User: Which surface does this nanobody cover on its target, a four helix bundle protein from Mangrovibacterium?

Target: MTTPDQINFRNEMKIRLRTFVLDLLKMTEQIPYSQESKTLKAQLIRSGSSVYANYRAACRARSRNEFFAKLSIVVEEADETEMWLDLLILSEISNNDQTKRLHNESLEILKIMATARKNSN

Starting binder: EVQLVESGGGLVQPGGSLRLSCAASGSYSGINTMAWYRQAPGKGRELVAGITSVGNAFYADSVKGRFTISRDNAKNTLYLQMNSLRPEDTAVYYCAFLEVIVPVPTYYYYWGQGTLVTVSS

Predicted structure:
Amino acid sequence: MTTPDQINFRNEMKIRLRTFVLDLLKMTEQIPYSQESKTLKAQLIRSGSSVYANYRAACRARSRNEFFAKLSIVVEEADETEMWLDLLILSEISNNDQTKRLHNESLEILKIMATARKNSN
Amino acid sequence: EVQLVESGGGLVQPGGSLRLSCAASGSYSGINTMAWYRQAPGKGRELVAGITSVGNAFYADSVKGRFTISRDNAKNTLYLQMNSLRPEDTAVYYCAFLEVIVPVPTYYYYWGQGTLVTVSS
Repeated sequence: MTTPDQINFRNEMKIRLRTFVLDLLKMTEQIPYSQESKTLKAQLIRSGSSVYANYRAACRARSRNEFFAKLSIVVEEADETEMWLDLLILSEISNNDQTKRLHNESLEILKIMATARKNSN
Repeated sequence: EVQLVESGGGLVQPGGSLRLSCAASGSYSGINTMAWYRQAPGKGRELVAGITSVGNAFYADSVKGRFTISRDNAKNTLYLQMNSLRPEDTAVYYCAFLEVIVPVPTYYYYWGQGTLVTVSS
């Protein structure tokens, strides 16, 4: 119901997001160095880490309005993370199964967080 | 609606192994994640491991490195390989199916009946 399922959802999502960030680090470690790949890797890691950090902050919110505001940041960072993964694939800098799975994950995260934000409004 | 049936629980000695299975049936339309949760006597239900429809797995810290979650989408079956079992792993293990419906802002958890795992000498 609302309370137990909300607790399960938030705890599950924190673990899922932490794993996502760790997997981004592992995937980007395997990308050969170039000036272009250096830039894309740095931006991707920054935005992906921010999704996790800001989601944790949202879970500590003391009001519905604060939760909505924090989740809005999560949605923005998730959208940016999806974009950097899309660019890695389209540019062929990293276009393997691992990168594609992480891109699909970023799309799912974005959709889930947008849904959670709408529910908090 | 999704129905879940777990199997594979039992009694095992410390250090032993078990493999849990969860057969899923029914219909769903949204983003989905399958997971194993567990509940020890007198404690709350906690996430053990989860896996997305594209195979991205995530684990609770207490089981990382010892348990492996996997999913056969063709058979709609979830697995948990549990190695190096410890007495503190004793619990009822539940299969969970999380459906997030987009763009309609809602989610549903579906739960199995549970399967008992006992780790003792």

Advisor: It covers a helical face running from target D5 to T19 and from R101 to N119, where charged residues surround hydrophobic F9, I15 and I112. All structures and binding effects here are predictions, not experimental findings. Numbering is sequential along each chain, without an antibody scheme.

User: With the starting binder as the reference, what do S53N and A57I in CDR2 do?

Advisor: The variant is predicted to bind far worse. Binder S53 and A57 only graze target E108 and T19, respectively. The larger replacements may crowd the interface, but no reliable pose emerges to show it.

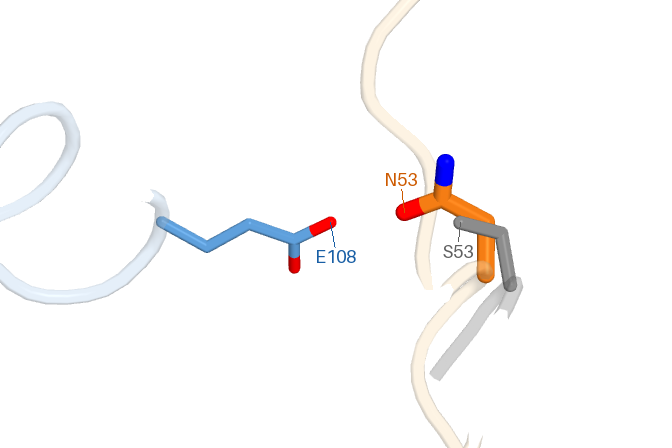
Binder S53N is overlaid on the reference pose near target E108, with the old side chain gray, the new one orange and target residues blue. These views use one predicted model apiece and draw its polar contacts as dashes; the description keeps to bonds found in a majority of the models.

User: What about I31V in CDR1 with F58N in CDR2?

Advisor: This comes out far behind in the prediction, with no dependable pose. Binder I31 rests against target E108 and K111, while F58 covers target E12, I15, R16 and T19. Both edits remove nonpolar surface, which probably weakens that packing.

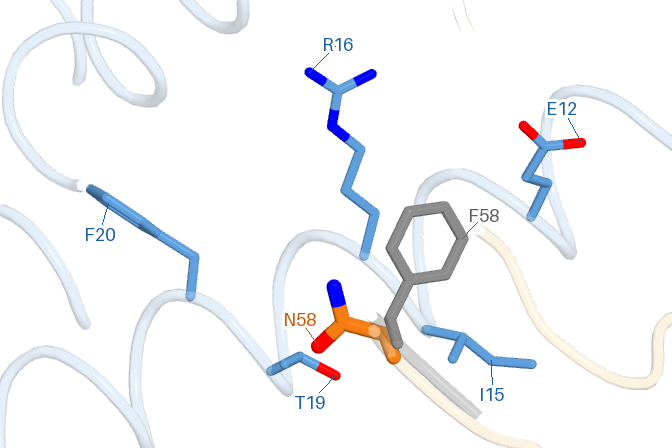
Binder F58N is overlaid on the reference pose beside target E12, I15, R16 and T19.

User: And S53I with Y107T in CDR3?

Advisor: The pair is computed to be strongly unfavorable. Binder Y107 lies against target F9, which threonine may not reach, and S53I adds hydrophobic bulk near target E108. The variant's own placement is uncertain.

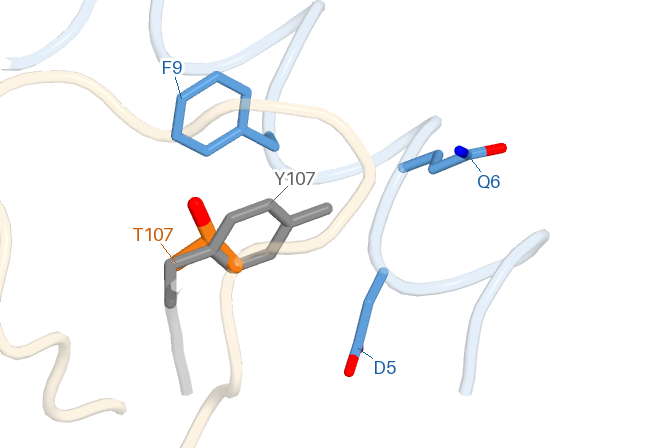
Binder Y107T is overlaid on the reference pose near target D5, Q6 and F9.

User: How do T52Q in CDR2 and I101R in CDR3 fare?

Advisor: Predicted binding is much worse. Binder T52 skims target R16, E105 and E108, and binder I101 skims target T115. Longer side chains may not fit, though no trustworthy pose supports an explanation.

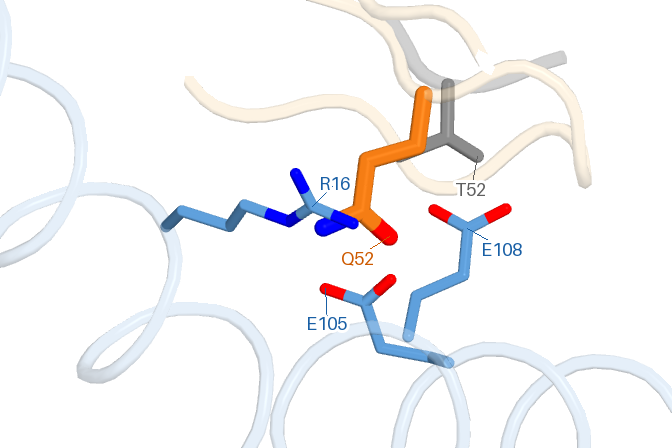
Binder T52Q is overlaid on the reference pose among target R16, E105 and E108.

User: What about T52D with N56W, both in CDR2?

Advisor: They fall far behind in the prediction, without a settled pose. Tryptophan probably cannot reproduce binder N56's hydrogen bond to the target R101 backbone, and aspartate may be repelled by target E105 and E108.

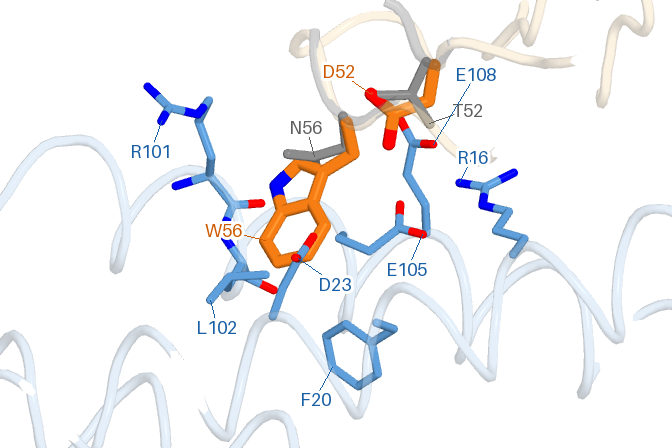
Binder N56W and T52D are overlaid on the reference pose near target R16, R101, E105 and E108.

User: And V100I with Y107F in CDR3?

Advisor: This variant is predicted to bind better and becomes the reference. Binder I100 keeps valine's contact with target I112 and also reaches F9. Binder F107 stays on target F9 and adds D5 and Q6, while binder P105 gains target T115. An extra methylene and a ring without its hydroxyl plausibly suit this hydrophobic patch, though their contributions cannot be separated.

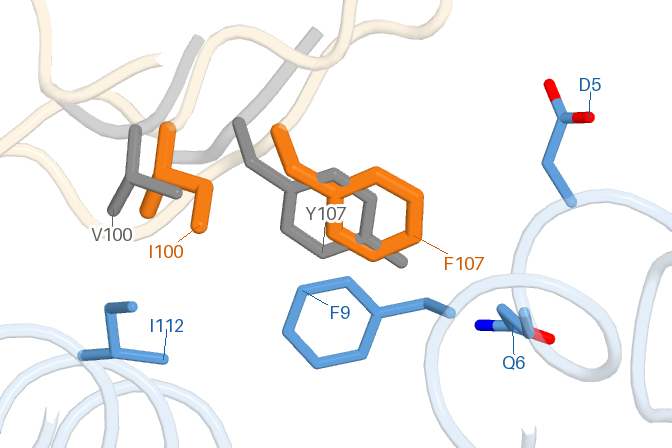
Binder Y107F and V100I are shown with target D5, Q6, F9 and I112.

User: What do F58I and the CDR3 edit T106L do from there?

Advisor: They are computed to be unfavorable. Binder I58 retains target I15, R16 and T19 but loses E12, and binder 106 merely shifts from brushing target T115 to N119. Target R16 gains packing from binder T52 but loses its hydrogen bond with binder T33. Isoleucine may cover this helix less fully than a ring.

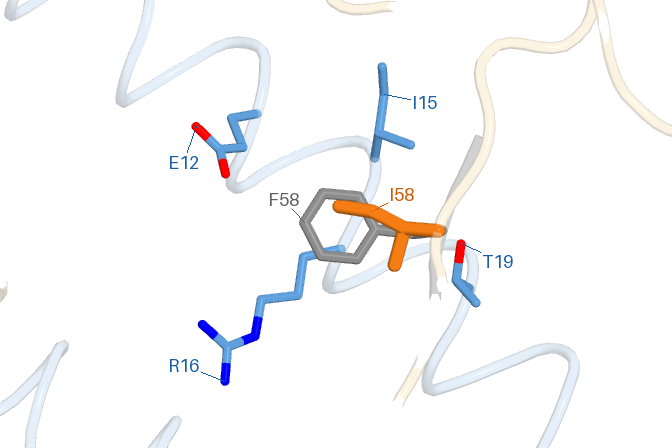
Binder F58I is shown with target E12, I15, R16 and T19.

User: How about P103R and P105G in CDR3?

Advisor: The pair comes out ahead in the prediction and is carried forward. Where proline only grazes target K118, binder R103 makes a backbone hydrogen bond. Binder G105 gives up packing against target T115 and N119 but has a backbone hydrogen bond to N119, and binder framework W111 gains target N8. Removing the prolines may let the loop settle along the helix.

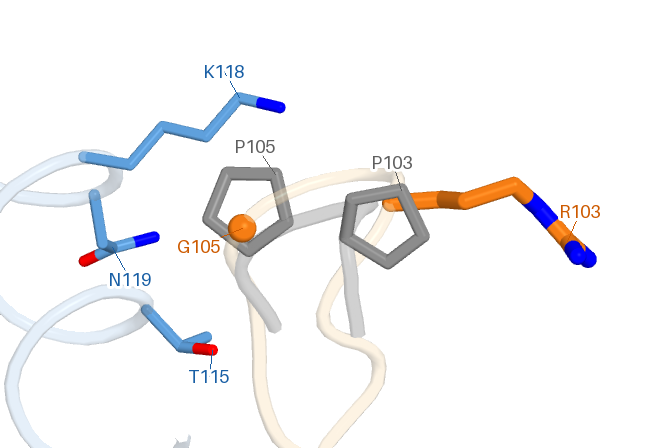
Binder P105G and P103R are shown with target T115, K118 and N119.

User: And T33R in CDR1 with V102L in CDR3?

Advisor: Binding is predicted to be far worse. Binder 33 trades its hydrogen bond to target R16 for a salt bridge with E12, and binder L102 packs against target K111, which valine only skims. However, binder I31 loses K111, and binder Y109 loses target N8 and its hydrogen bond to the F9 backbone. The added bulk seems to displace neighboring contacts.

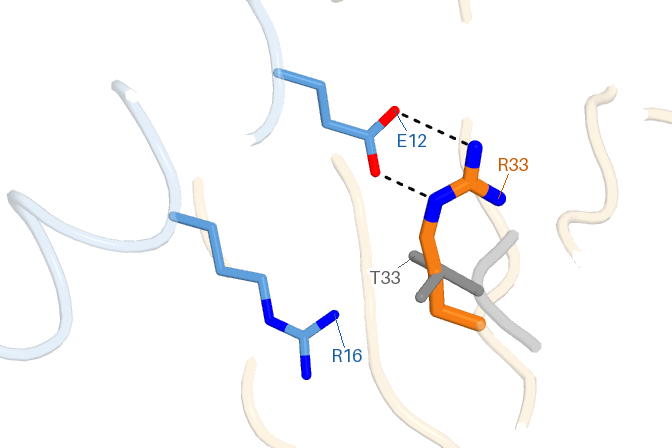
Binder T33R is shown with target E12 and R16.

User: What about L98V and R103V in CDR3?

Advisor: The variant comes out behind in the prediction. Binder L98 sits against target F9, which the shorter valine scarcely reaches, and binder V103 lacks the backbone bond to target K118. Binder W111 also loses target D5 and N8. These losses apparently outweigh new packing between binder T52 and target R16.

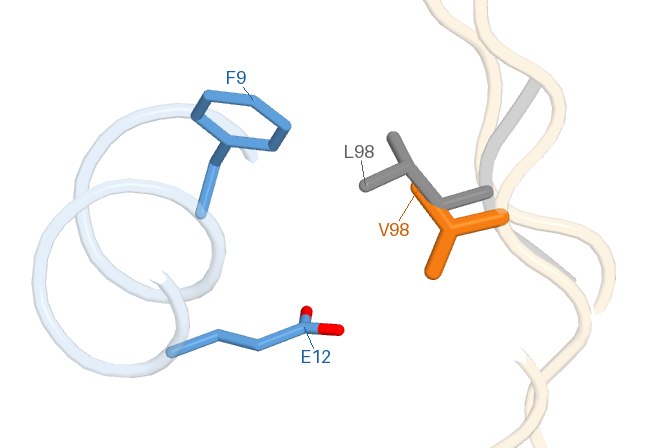
Binder L98V is shown with target F9 and E12.

User: What happens with F58V and G105K?

Advisor: They are computed to be strongly unfavorable, and the pose changes. Binder V58 leaves the target I15 patch and only grazes E92. Binder K105 trades the bond to target N119 for packing on E80 and M83 and a salt bridge with E80. Losing the ring may help unseat the binder.

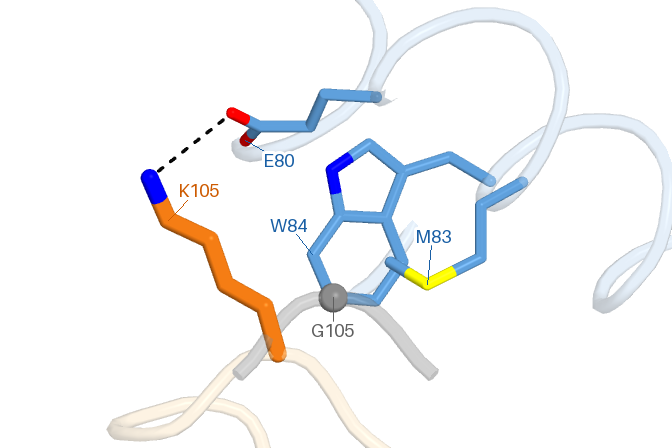
Binder G105K is shown near target E80, M83 and W84, with the reference overlaid on the new pose.

User: And T33R together with F58N?

Advisor: This is predicted to bind much worse, with no reliable placement. The edits remove the side chains that hydrogen-bond to target R16 and cover the I15 patch, and either loss could matter.

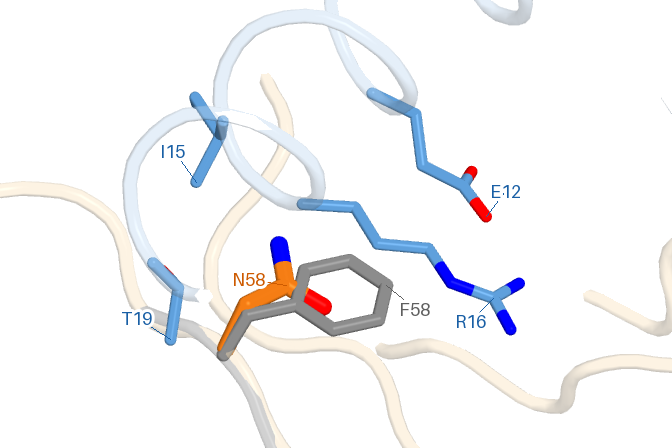
Binder F58N is overlaid on the reference pose near target E12, I15, R16 and T19.

User: How does V54G in CDR2 with T106R do?

Advisor: The pair is computed to be favorable and joins the reference. Binder V54 has no steady contact, G54 just brushes target R101, and binder 106 remains barely in reach of target T115. Binder Y109 gains target M1, while it and binder W111 lose target N8. These contacts do not explain the gain.

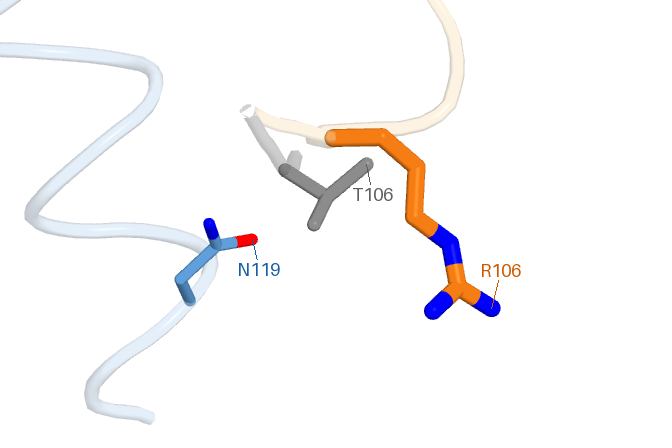
Binder T106R is shown with target N119.

User: What about F107Y and Y109S in CDR3?

Advisor: The prediction puts this far behind. Binder Y107 loses target M1 but adds hydrogen bonds to the I112 and A116 backbones. Binder Y109 packs against target M1, D5 and F9 and hydrogen-bonds to E12 and the F9 backbone, whereas serine holds no steady contact. Binder I31 and W111 also lose target I112 and D5, respectively. Since the starting binder tolerates Y107, Y109S is the likelier cause, though it is not isolated.

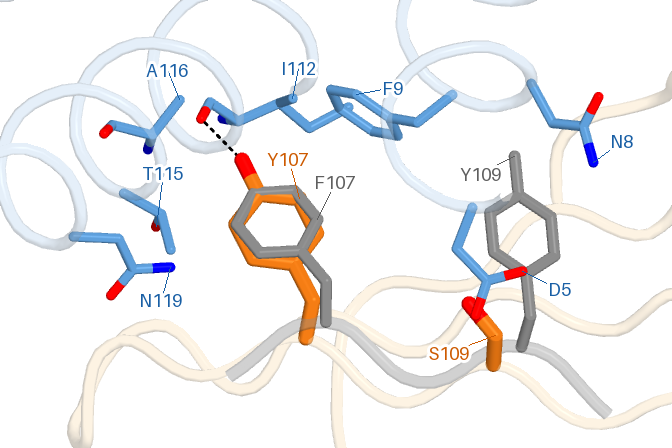
Binder F107Y and Y109S are shown with target D5, F9, I112 and A116.

User: And G54E with Y109D?

Advisor: Predicted binding is far worse, and no convincing pose emerges. Aspartate removes the tyrosine ring and would put negative charge near target D5 and E12, probably causing repulsion. The share due to binder E54 is unclear.

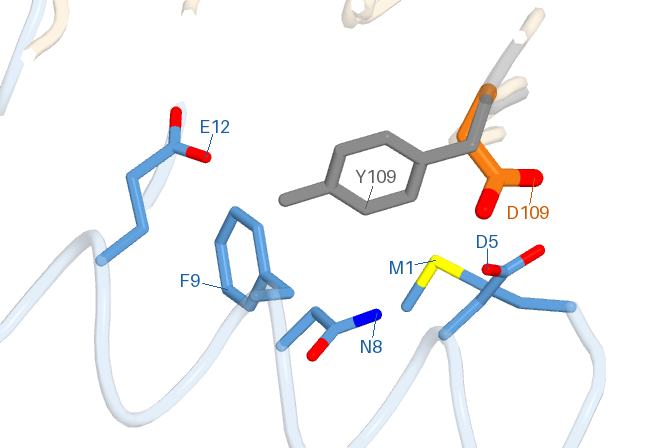
Binder Y109D is overlaid on the reference pose near target M1, D5, F9 and E12.

User: What do T52W and S53Y do?

Advisor: They come out far behind in the prediction. Binder W52 keeps target R16, adds N104, E105 and E108, and hydrogen-bonds to E105, while binder Y53 loses serine's faint contact with target E108. Binder F107 and Y109 both lose target M1, and Y109 loses its bond to the target F9 backbone. Bulk in CDR2 may tilt CDR3 away.

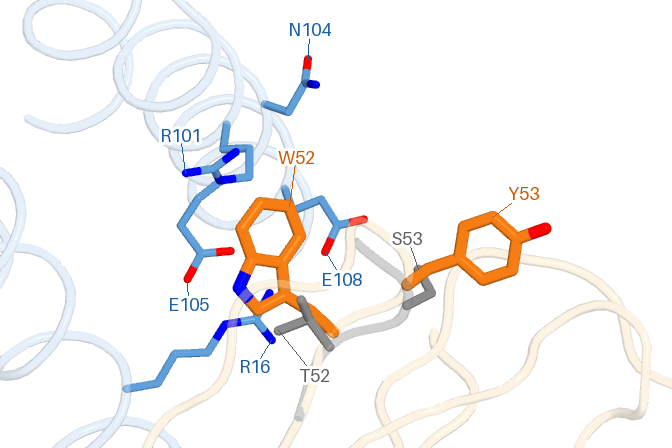
Binder T52W and S53Y are shown with target R16, N104, E105 and E108.

User: Which design is best overall?

Advisor: The one carrying V54G, V100I, P103R, P105G, T106R and Y107F. It is predicted to bind far better than the start, with a confidently modelled interface.

Final binder: EVQLVESGGGLVQPGGSLRLSCAASGSYSGINTMAWYRQAPGKGRELVAGITSGGNAFYADSVKGRFTISRDNAKNTLYLQMNSLRPEDTAVYYCAFLEIIVRVGRFYYYWGQGTLVTVSS

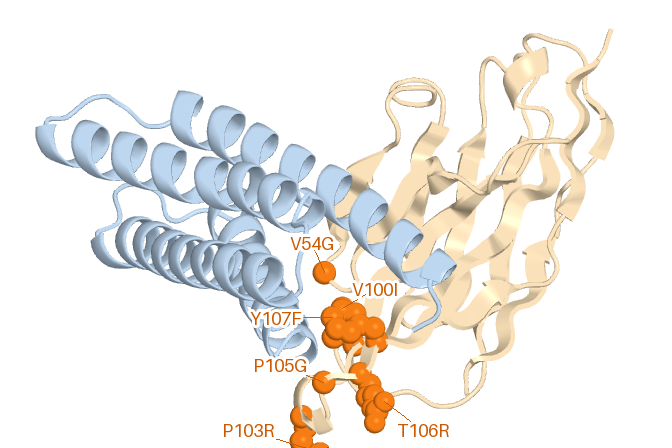
The final complex shows the target in pale blue and the binder in pale orange, with changed side chains as orange spheres.

User: What does this target want from a binder?

Advisor: The predictions favor hydrophobic CDR3 side chains: binder L98 and F107 on target F9, and binder I100 on target I112 and T115. They also favor keeping binder F58's ring across target E12, I15, R16 and T19, and binder Y109 for both packing and hydrogen bonding. Binder I31 and L47 add aliphatic packing.

Polar contacts complete the modelled interface, pairing binder T33 with target R16, Y37 with target N8 and E12, D61 with target R18, and W111 with target D5. Replacing binder prolines 103 and 105 with arginine and glycine is favored, leaving a backbone bond to target K118.

Because the edits come in pairs, lessons about single positions remain inferences. The predictions disfavor shrinking binder 58, 98 or 109 and enlarging 33, 52 or 53, even when the larger side chain makes new contacts.